The site on this LytTR family DNA-binding domain protein from Phocaeicola plebeius posed a mixed chemical problem. Aromatic rings and prolines offered surfaces to bury, but they lay among charged side chains and exposed backbone groups, which are costly to take out of water without a partner. A 93-residue minibinder had to accommodate both. Every structure and effect on binding described here came from computation rather than experiment.

The target sequence was: MGNLRVLHSNHIGYFKYISTKKSWEIALTDGSFVRLKGNLRAKNLCAYNDRFIQIHQSYIINIQYLCMIQNNHCIMYPPFHHIYELCISQKYKRELTAYFYQF

The starting binder was: KKVYYGFHIIVPEEEMDEEEKKKVKELAEKYGAEYLLYPFTDEKGEKKYPVGFMLEKKEGESDEEFKKRIIELIKEFAGEDNPQAKEYLKKLQ

Folding the sequences together gives this model.
């Protein structure tokens, strides 16, 4: 958990797995990115905070920034509102939708 | 299993002083919510101040009780006449 321990979770928008680096990368609210050590797995990242929910083999989101789910994508609140790549794979779709109250 | 509801309301930067920040913290404590309080500059260069709240449904809380807690927080923070609040309240009520 290299740099993850020094980051306040409120500044983390999502994690992206970078296949060429074989590691996860953190997207922060200030627009910067932090690359994590290559030995961290998705389950380790999700265990850090109940708000970190895996949506795809390559994406974990902080649900505090989740605005809506549309067309199998997570649409995020600012500053992550321009991120178009947060697709939801079928494996994770049922679990993700169960985390949210549907009125 | 944990169940959440979250909403964000953008407050004008000129209205986000230390008193308003204290109000956000106090309301989060009152309603048992987590909060996000962060500025950003949008693509037009305009400074915005989103305030996010997230509530977790409690053990033993009914769906009706959870919905009421969410509605009361929205109303107390932003008021029923706030355009952003109206959109959330329309879906909840």
């Amino acid at each position: 958990m290299g740099n993850l321990r020094v980051l306040h979770s409120n500044h983390i928008g999502y994690f992206k797995y970078i296949s060429t680096k074989k590691s996860w990368e953190i997207a922060l609210t200030d627009g910067s990115f932090v690359r994590l050590k290559g030995n961290l797995r998705a389950k380790n990242l999700c265990a850090y905070n109940d708000r970190f929910i895996q949506i795809h083999q390559s994406y974990i989101i902080n649900i505090q920034y989740l605005c809506m789910i549309q067309n199998n994508h997570c649409i995020m609140y600012p500053p992550f509102h321009h991120i178009y790549e947060l697709c939801i794979s079928q494996k994770y779709k049922r679990e993700l939708t169960a985390y949210f109250y549907q009125f | 299993k944990k169940v959440y509801y979250g909403f964000h309301i953008i407050v004008p930067e000129e209205e986000m002083d230390e008193e308003e920040k204290k109000k956000v913290k106090e309301l989060a404590e009152k309603y048992g919510a987590e909060y996000l309080l962060y500025p950003f500059t949008d693509e037009k260069g305009e400074k915005k101040y989103p305030v996010g709240f997230m509530l977790e449904k409690k053990e033993g809380e009914s769906d009706e009780e959870f919905k009421k807690r969410i509605i009361e927080l929205i109303k107390e923070f932003a008021g029923e006449d706030n355009p952003q609040a109206k959109e959330y309240l329309k879906k909840l009520q």

In the starting model, the binder's first strand paired with the backbone of target Y99 and Y101. Its second strand lay against target Q64, Y65 and P78, and its acidic side chains met target R51.

The first mutant combined K to I at position 1, F to K at position 7 and L to F at position 36, and was predicted to weaken binding greatly. Binder K1 had touched target A98, F7 had grazed Y77, and L36 had rested against N10, Q64 and Y65. A ring at 36 may have crowded those neighbours, but no reliable complex emerged to show it.

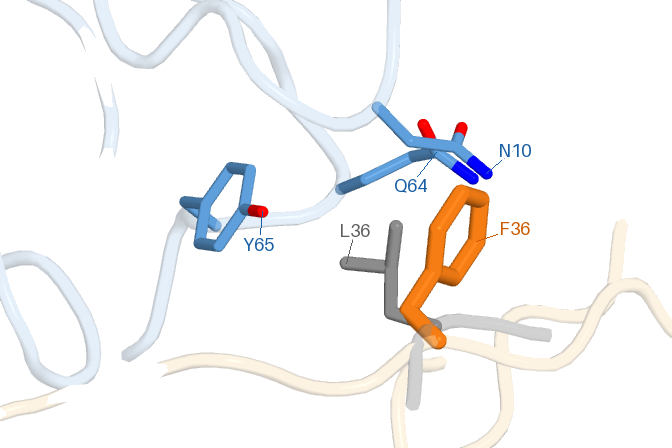
L to F at position 36, overlaid on the earlier pose near target N10, Q64 and Y65, with the old side chain gray, the new one orange and target residues blue. Here and below, any dashes link polar atoms that lie close in one sampled model; only those that persist from model to model count as bonds in the text.

Swapping H to W at position 8, L to W at position 36 and D to F at position 63 was predicted to diminish binding. Binder H8 had hydrogen-bonded to the backbone of target Q64 while lying against Y65 and Y77, and D63 had touched target Y101. The mutant's placement was uncertain, but two tryptophans near target Y65 were plausibly too bulky.

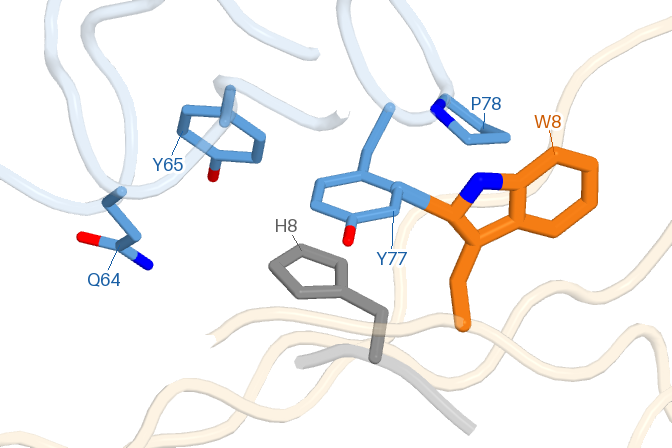
H to W at position 8, with target Q64, Y65, Y77 and P78.

H to A at position 8, together with F to L at position 66, was predicted to weaken binding sharply. Alanine could supply neither histidine's ring nor its hydrogen bond, and leucine removed a ring that had met target Y101. Without a dependable model, either loss could have been responsible.

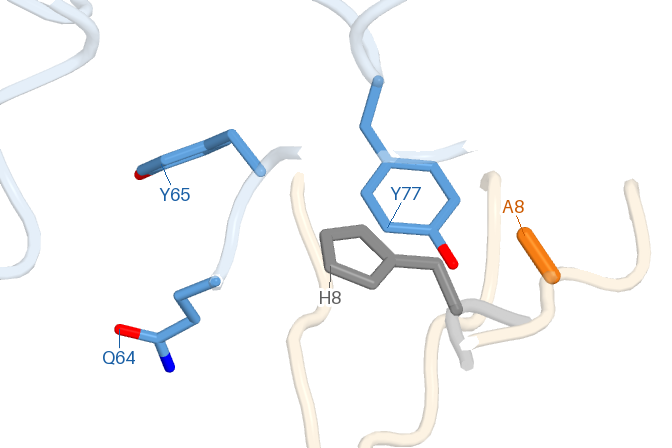
H to A at position 8, with target Q64, Y65 and Y77.

With V to W at position 3 and E to Q at position 56, predicted binding was essentially unchanged. Tryptophan touched target Y101 as valine had, while glutamine gave up the salt bridge to target R51. That bridge was perhaps dispensable, or its loss was offset. The starting binder remained the best design so far.

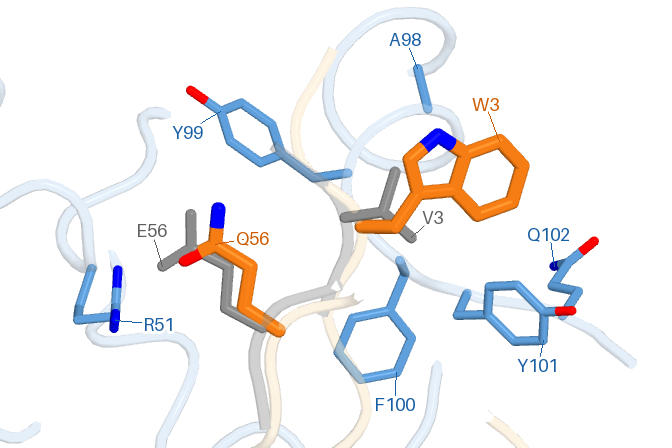
V to W at position 3 and E to Q at position 56, with target R51 and A98 through Q102.

A mutant carrying L to V at position 36 and P to W at position 50 was predicted to diminish binding severely. Valine may have fallen short of target Q64 and Y65, while tryptophan added bulk where binder P50 had made no lasting target contact. No trustworthy pose was available to separate these explanations.

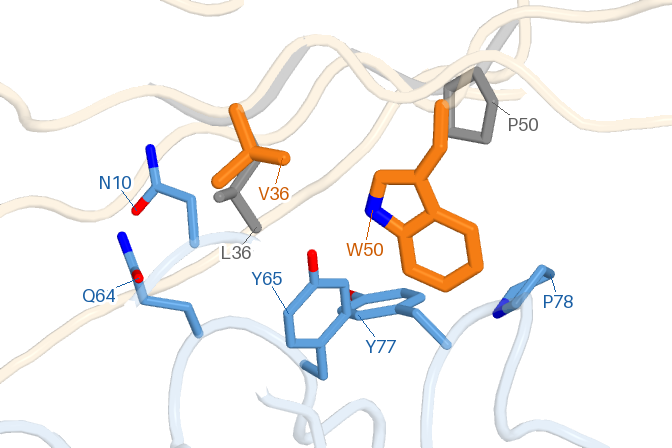
L to V at position 36 and P to W at position 50, overlaid on the earlier pose near target N10, Q64, Y65, Y77 and P78.

V to I at position 3 and M to L at position 54 were together predicted to strengthen binding, and this mutant became the best design so far. Binder I3 still met target Y101, and L54, in the third strand, still met R51, I63 and Q64. Elsewhere, binder F40 reached target H81 and K1 left A98. With the swapped residues keeping their partners, a closer hydrophobic fit was only a possible explanation.

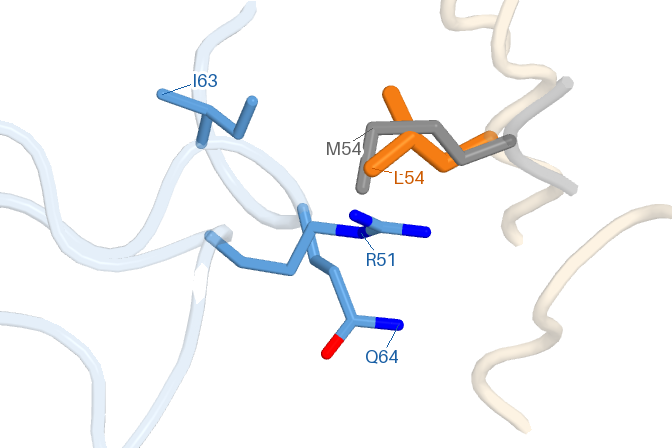
M to L at position 54, with target R51, I63 and Q64.

Pairing Y to E at position 4 with F to L at position 7 was predicted to weaken binding markedly. Binder Y4 had nestled among target R51, I63, Y99 and F100 within the paired strand, whereas F7 had been peripheral. The mutant could not be placed reliably, but a carboxylate probably suited that largely nonpolar pocket poorly.

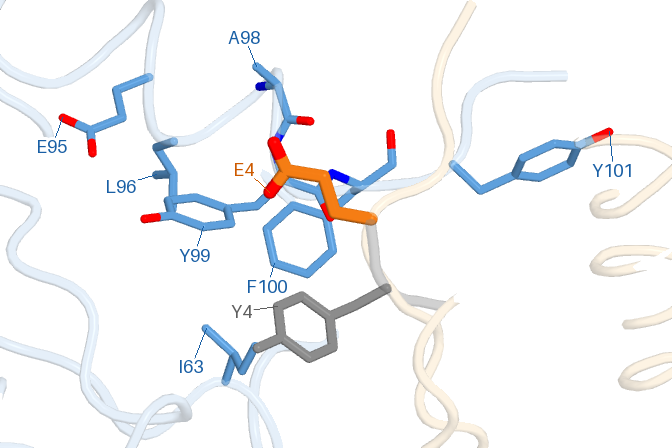
Y to E at position 4, overlaid on the earlier pose near target I63, Y99, F100 and Y101.

The swaps Y to F at position 4, Y to Q at position 38 and D to N at position 63 were predicted to diminish binding. Binder F4 kept the packing and strand pairing but lost the hydrogen bond to target R51. Q38 bonded to target H11, whereas tyrosine had only brushed Y65 in this comparison, and N63 stayed against Y101. Binder E56 also approached the like-charged target D50. No single cause stood out.

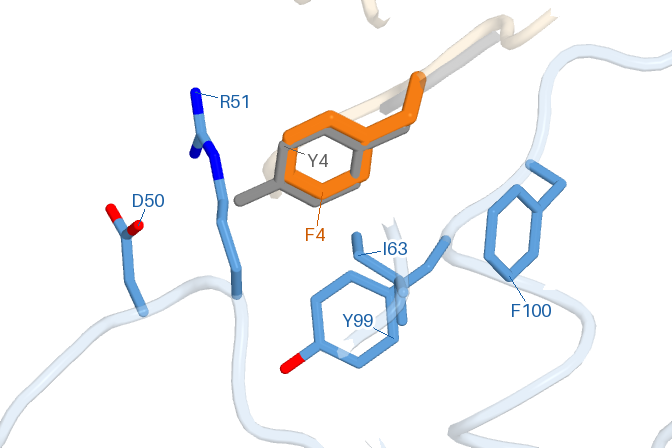
Y to F at position 4, with target D50, R51, I63, Y99 and F100.

K to E at position 2, F to M at position 40 and L to F at position 92 were predicted to weaken binding greatly. Binder K2 had formed a salt bridge with target D50, so charge reversal probably brought repulsion. F40 had covered target P78, P79 and H81, and L92 had touched F103. The fate of these contacts was unknown, as no credible complex was found.

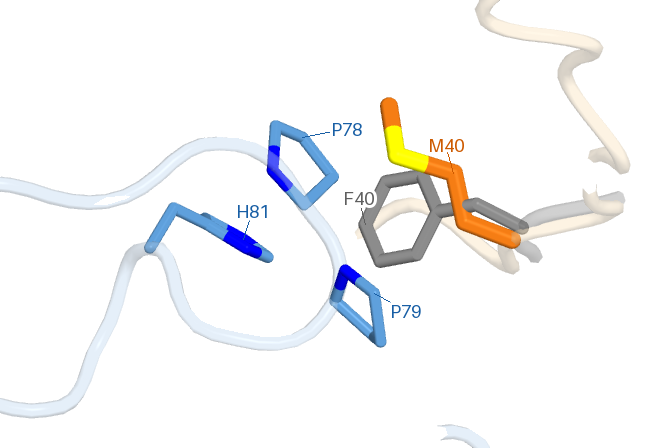
F to M at position 40, overlaid on the earlier pose near target P78, P79 and H81.

Combining Y to E at position 4 with E to I at position 56 was predicted to diminish binding steeply, and yielded no dependable pose. Both the pocket-filling ring and a salt bridge to target R51 were removed. Because an earlier mutant had tolerated losing that bridge, suspicion fell mainly on glutamate at 4.

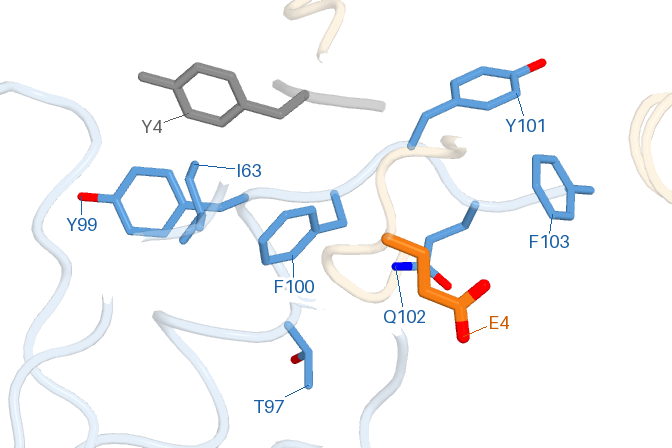
Y to E at position 4, overlaid on the earlier pose near target I63, Y99, F100, Y101 and F103.

K to R at position 1, Y to F at position 4 and G to P at position 6 were jointly predicted to boost binding. Binder R1 regained target A98, and F4 kept the strand pairing and its contact with I63 and Y99, though not with R51 or F100. Where glycine had only skimmed target Y77, P6 lay against Q64 and F100 and hydrogen-bonded to Y77 through its backbone. Proline may have filled a gap and stiffened the strand, outweighing losses such as binder E34's bond to target Q64. All three swaps entered the best design so far.

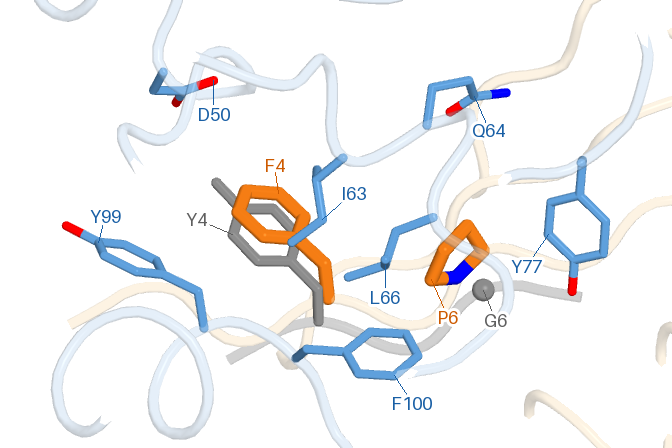
Y to F at position 4 and G to P at position 6, with target I63, Q64, L66, Y77, Y99 and F100.

Y to Q at position 38 with K to R at position 67 was predicted to weaken binding. Binder Y38 had spanned target Y65, P78 and P79 and bonded to the P78 backbone, but glutamine turned toward T29 and the N10 backbone. R67 hardly reached target Y101, whereas lysine had rested on F103. Reduced coverage at either spot could have explained the decline.

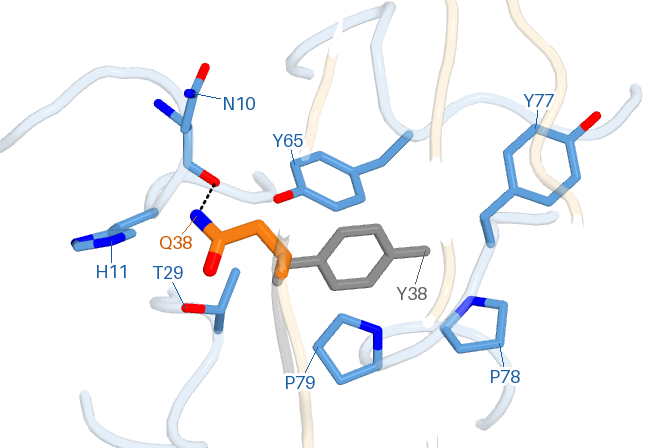
Y to Q at position 38, with target N10, T29, Y65, P78 and P79.

Introducing K to Y at position 2 and L to V at position 36 was predicted to diminish binding drastically. Tyrosine could not replace the salt bridge to target D50, and valine again shortened the side chain facing N10, Q64 and Y65. Both explanations remained tentative, since the mutant found no convincing placement.

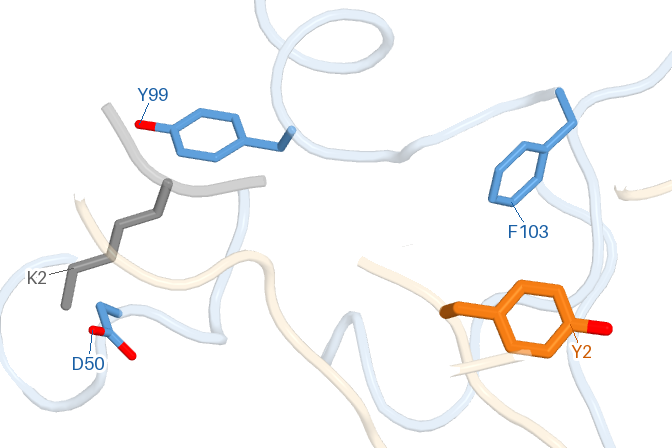
K to Y at position 2, overlaid on the earlier pose near target D50, Y99 and F103.

Y to Q at position 38 and P to S at position 50 were predicted to strengthen binding greatly, giving a new best design so far. Here binder Q38 lay against target T29, Y65 and P79 and hydrogen-bonded to Y65, while S50 touched P78, which proline had not steadily reached. The first strand also shifted, bringing F4 onto target F100 and P6 onto L66. Since Q38 had appeared in two poorer mutants, serine may have let this region settle differently, although it was never tested alone.

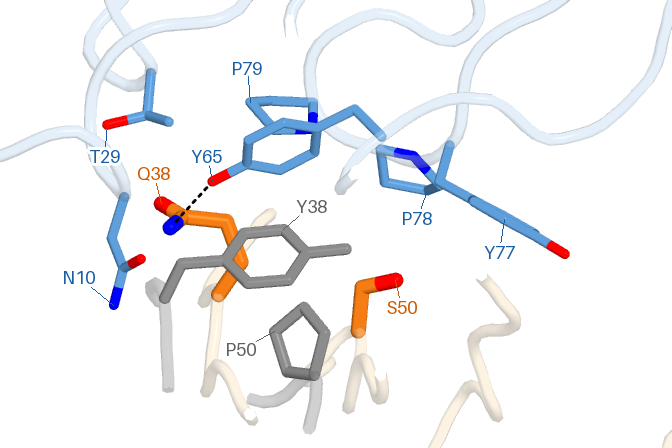
Y to Q at position 38 and P to S at position 50, with target T29, Y65, Y77, P78 and P79.

A mutant with Y to F at position 5, H to N at position 8 and F to I at position 40 was predicted to weaken binding heavily. Binder Y5 had touched target Y101, H8 had met Q64, Y65 and Y77, and F40 had covered P78 and H81. Losing the rings at 8 and 40 was a plausible cause, with no reliable model to confirm it.

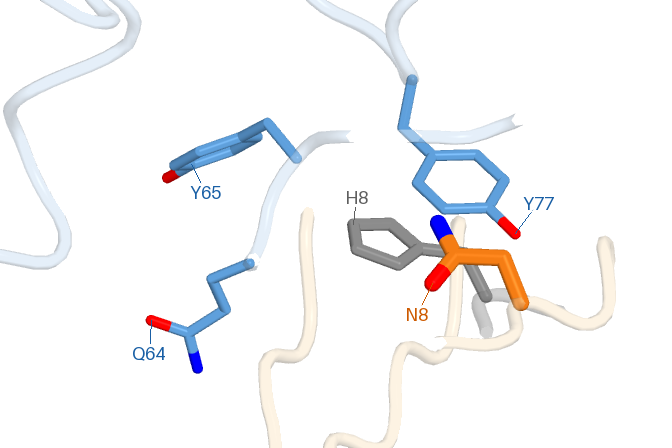
H to N at position 8, with target Q64, Y65 and Y77.

S to M at position 50 plus K to S at position 67 was predicted to diminish binding strongly. Methionine reached target Y77 as well as P78, but binder H8 lost its contact with Y65 and its bond to the Q64 backbone, and S67 largely withdrew from Y101. The longer side chain at 50 may have disturbed H8, so extra contact did not imply a better fit.

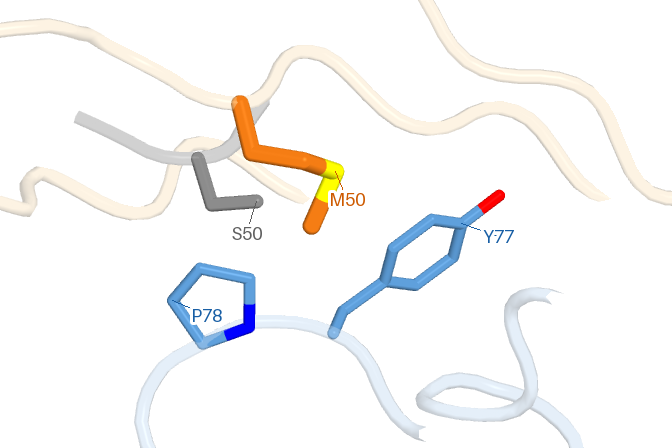
S to M at position 50, with target Y77 and P78.

The best design overall carried R1, I3, F4, P6, Q38, S50 and L54. Its interface was modelled with confidence, and it was predicted to bind far more strongly than the starting binder.

Its sequence was: RKIFYPFHIIVPEEEMDEEEKKKVKELAEKYGAEYLLQPFTDEKGEKKYSVGFLLEKKEGESDEEFKKRIIELIKEFAGEDNPQAKEYLKKLQ

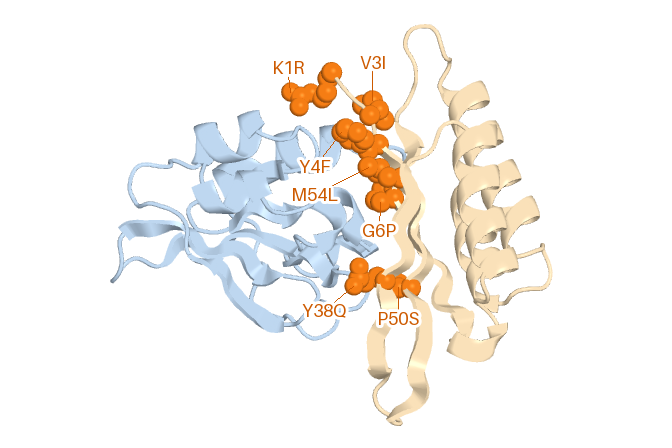
The final complex, with the target pale blue, the binder pale orange and side chains that differ from the start as orange spheres.

The predictions favored a binder strand paired with target Y99 and Y101, with an aromatic ring at position 4 against I63 and F100, its hydroxyl optional, and proline at 6. Around target Y65, Y77 and P78, they favored histidine at 8, leucine at 36 and phenylalanine at 40, with glutamine at 38 only alongside serine at 50. Lysine at 2 complemented target D50, while isoleucine at 3 and leucine at 54 supplied hydrophobic contact. Binder E34 and E56 paired with target R51, although E56 appeared less essential.

The predictions disfavored glutamate at 4, loss of positive charge at 2, bulk at 50, and each replacement tried at 8, 36, 40 and 67. Because every mutant carried several swaps, these preferences were inferred from combinations rather than established for single residues.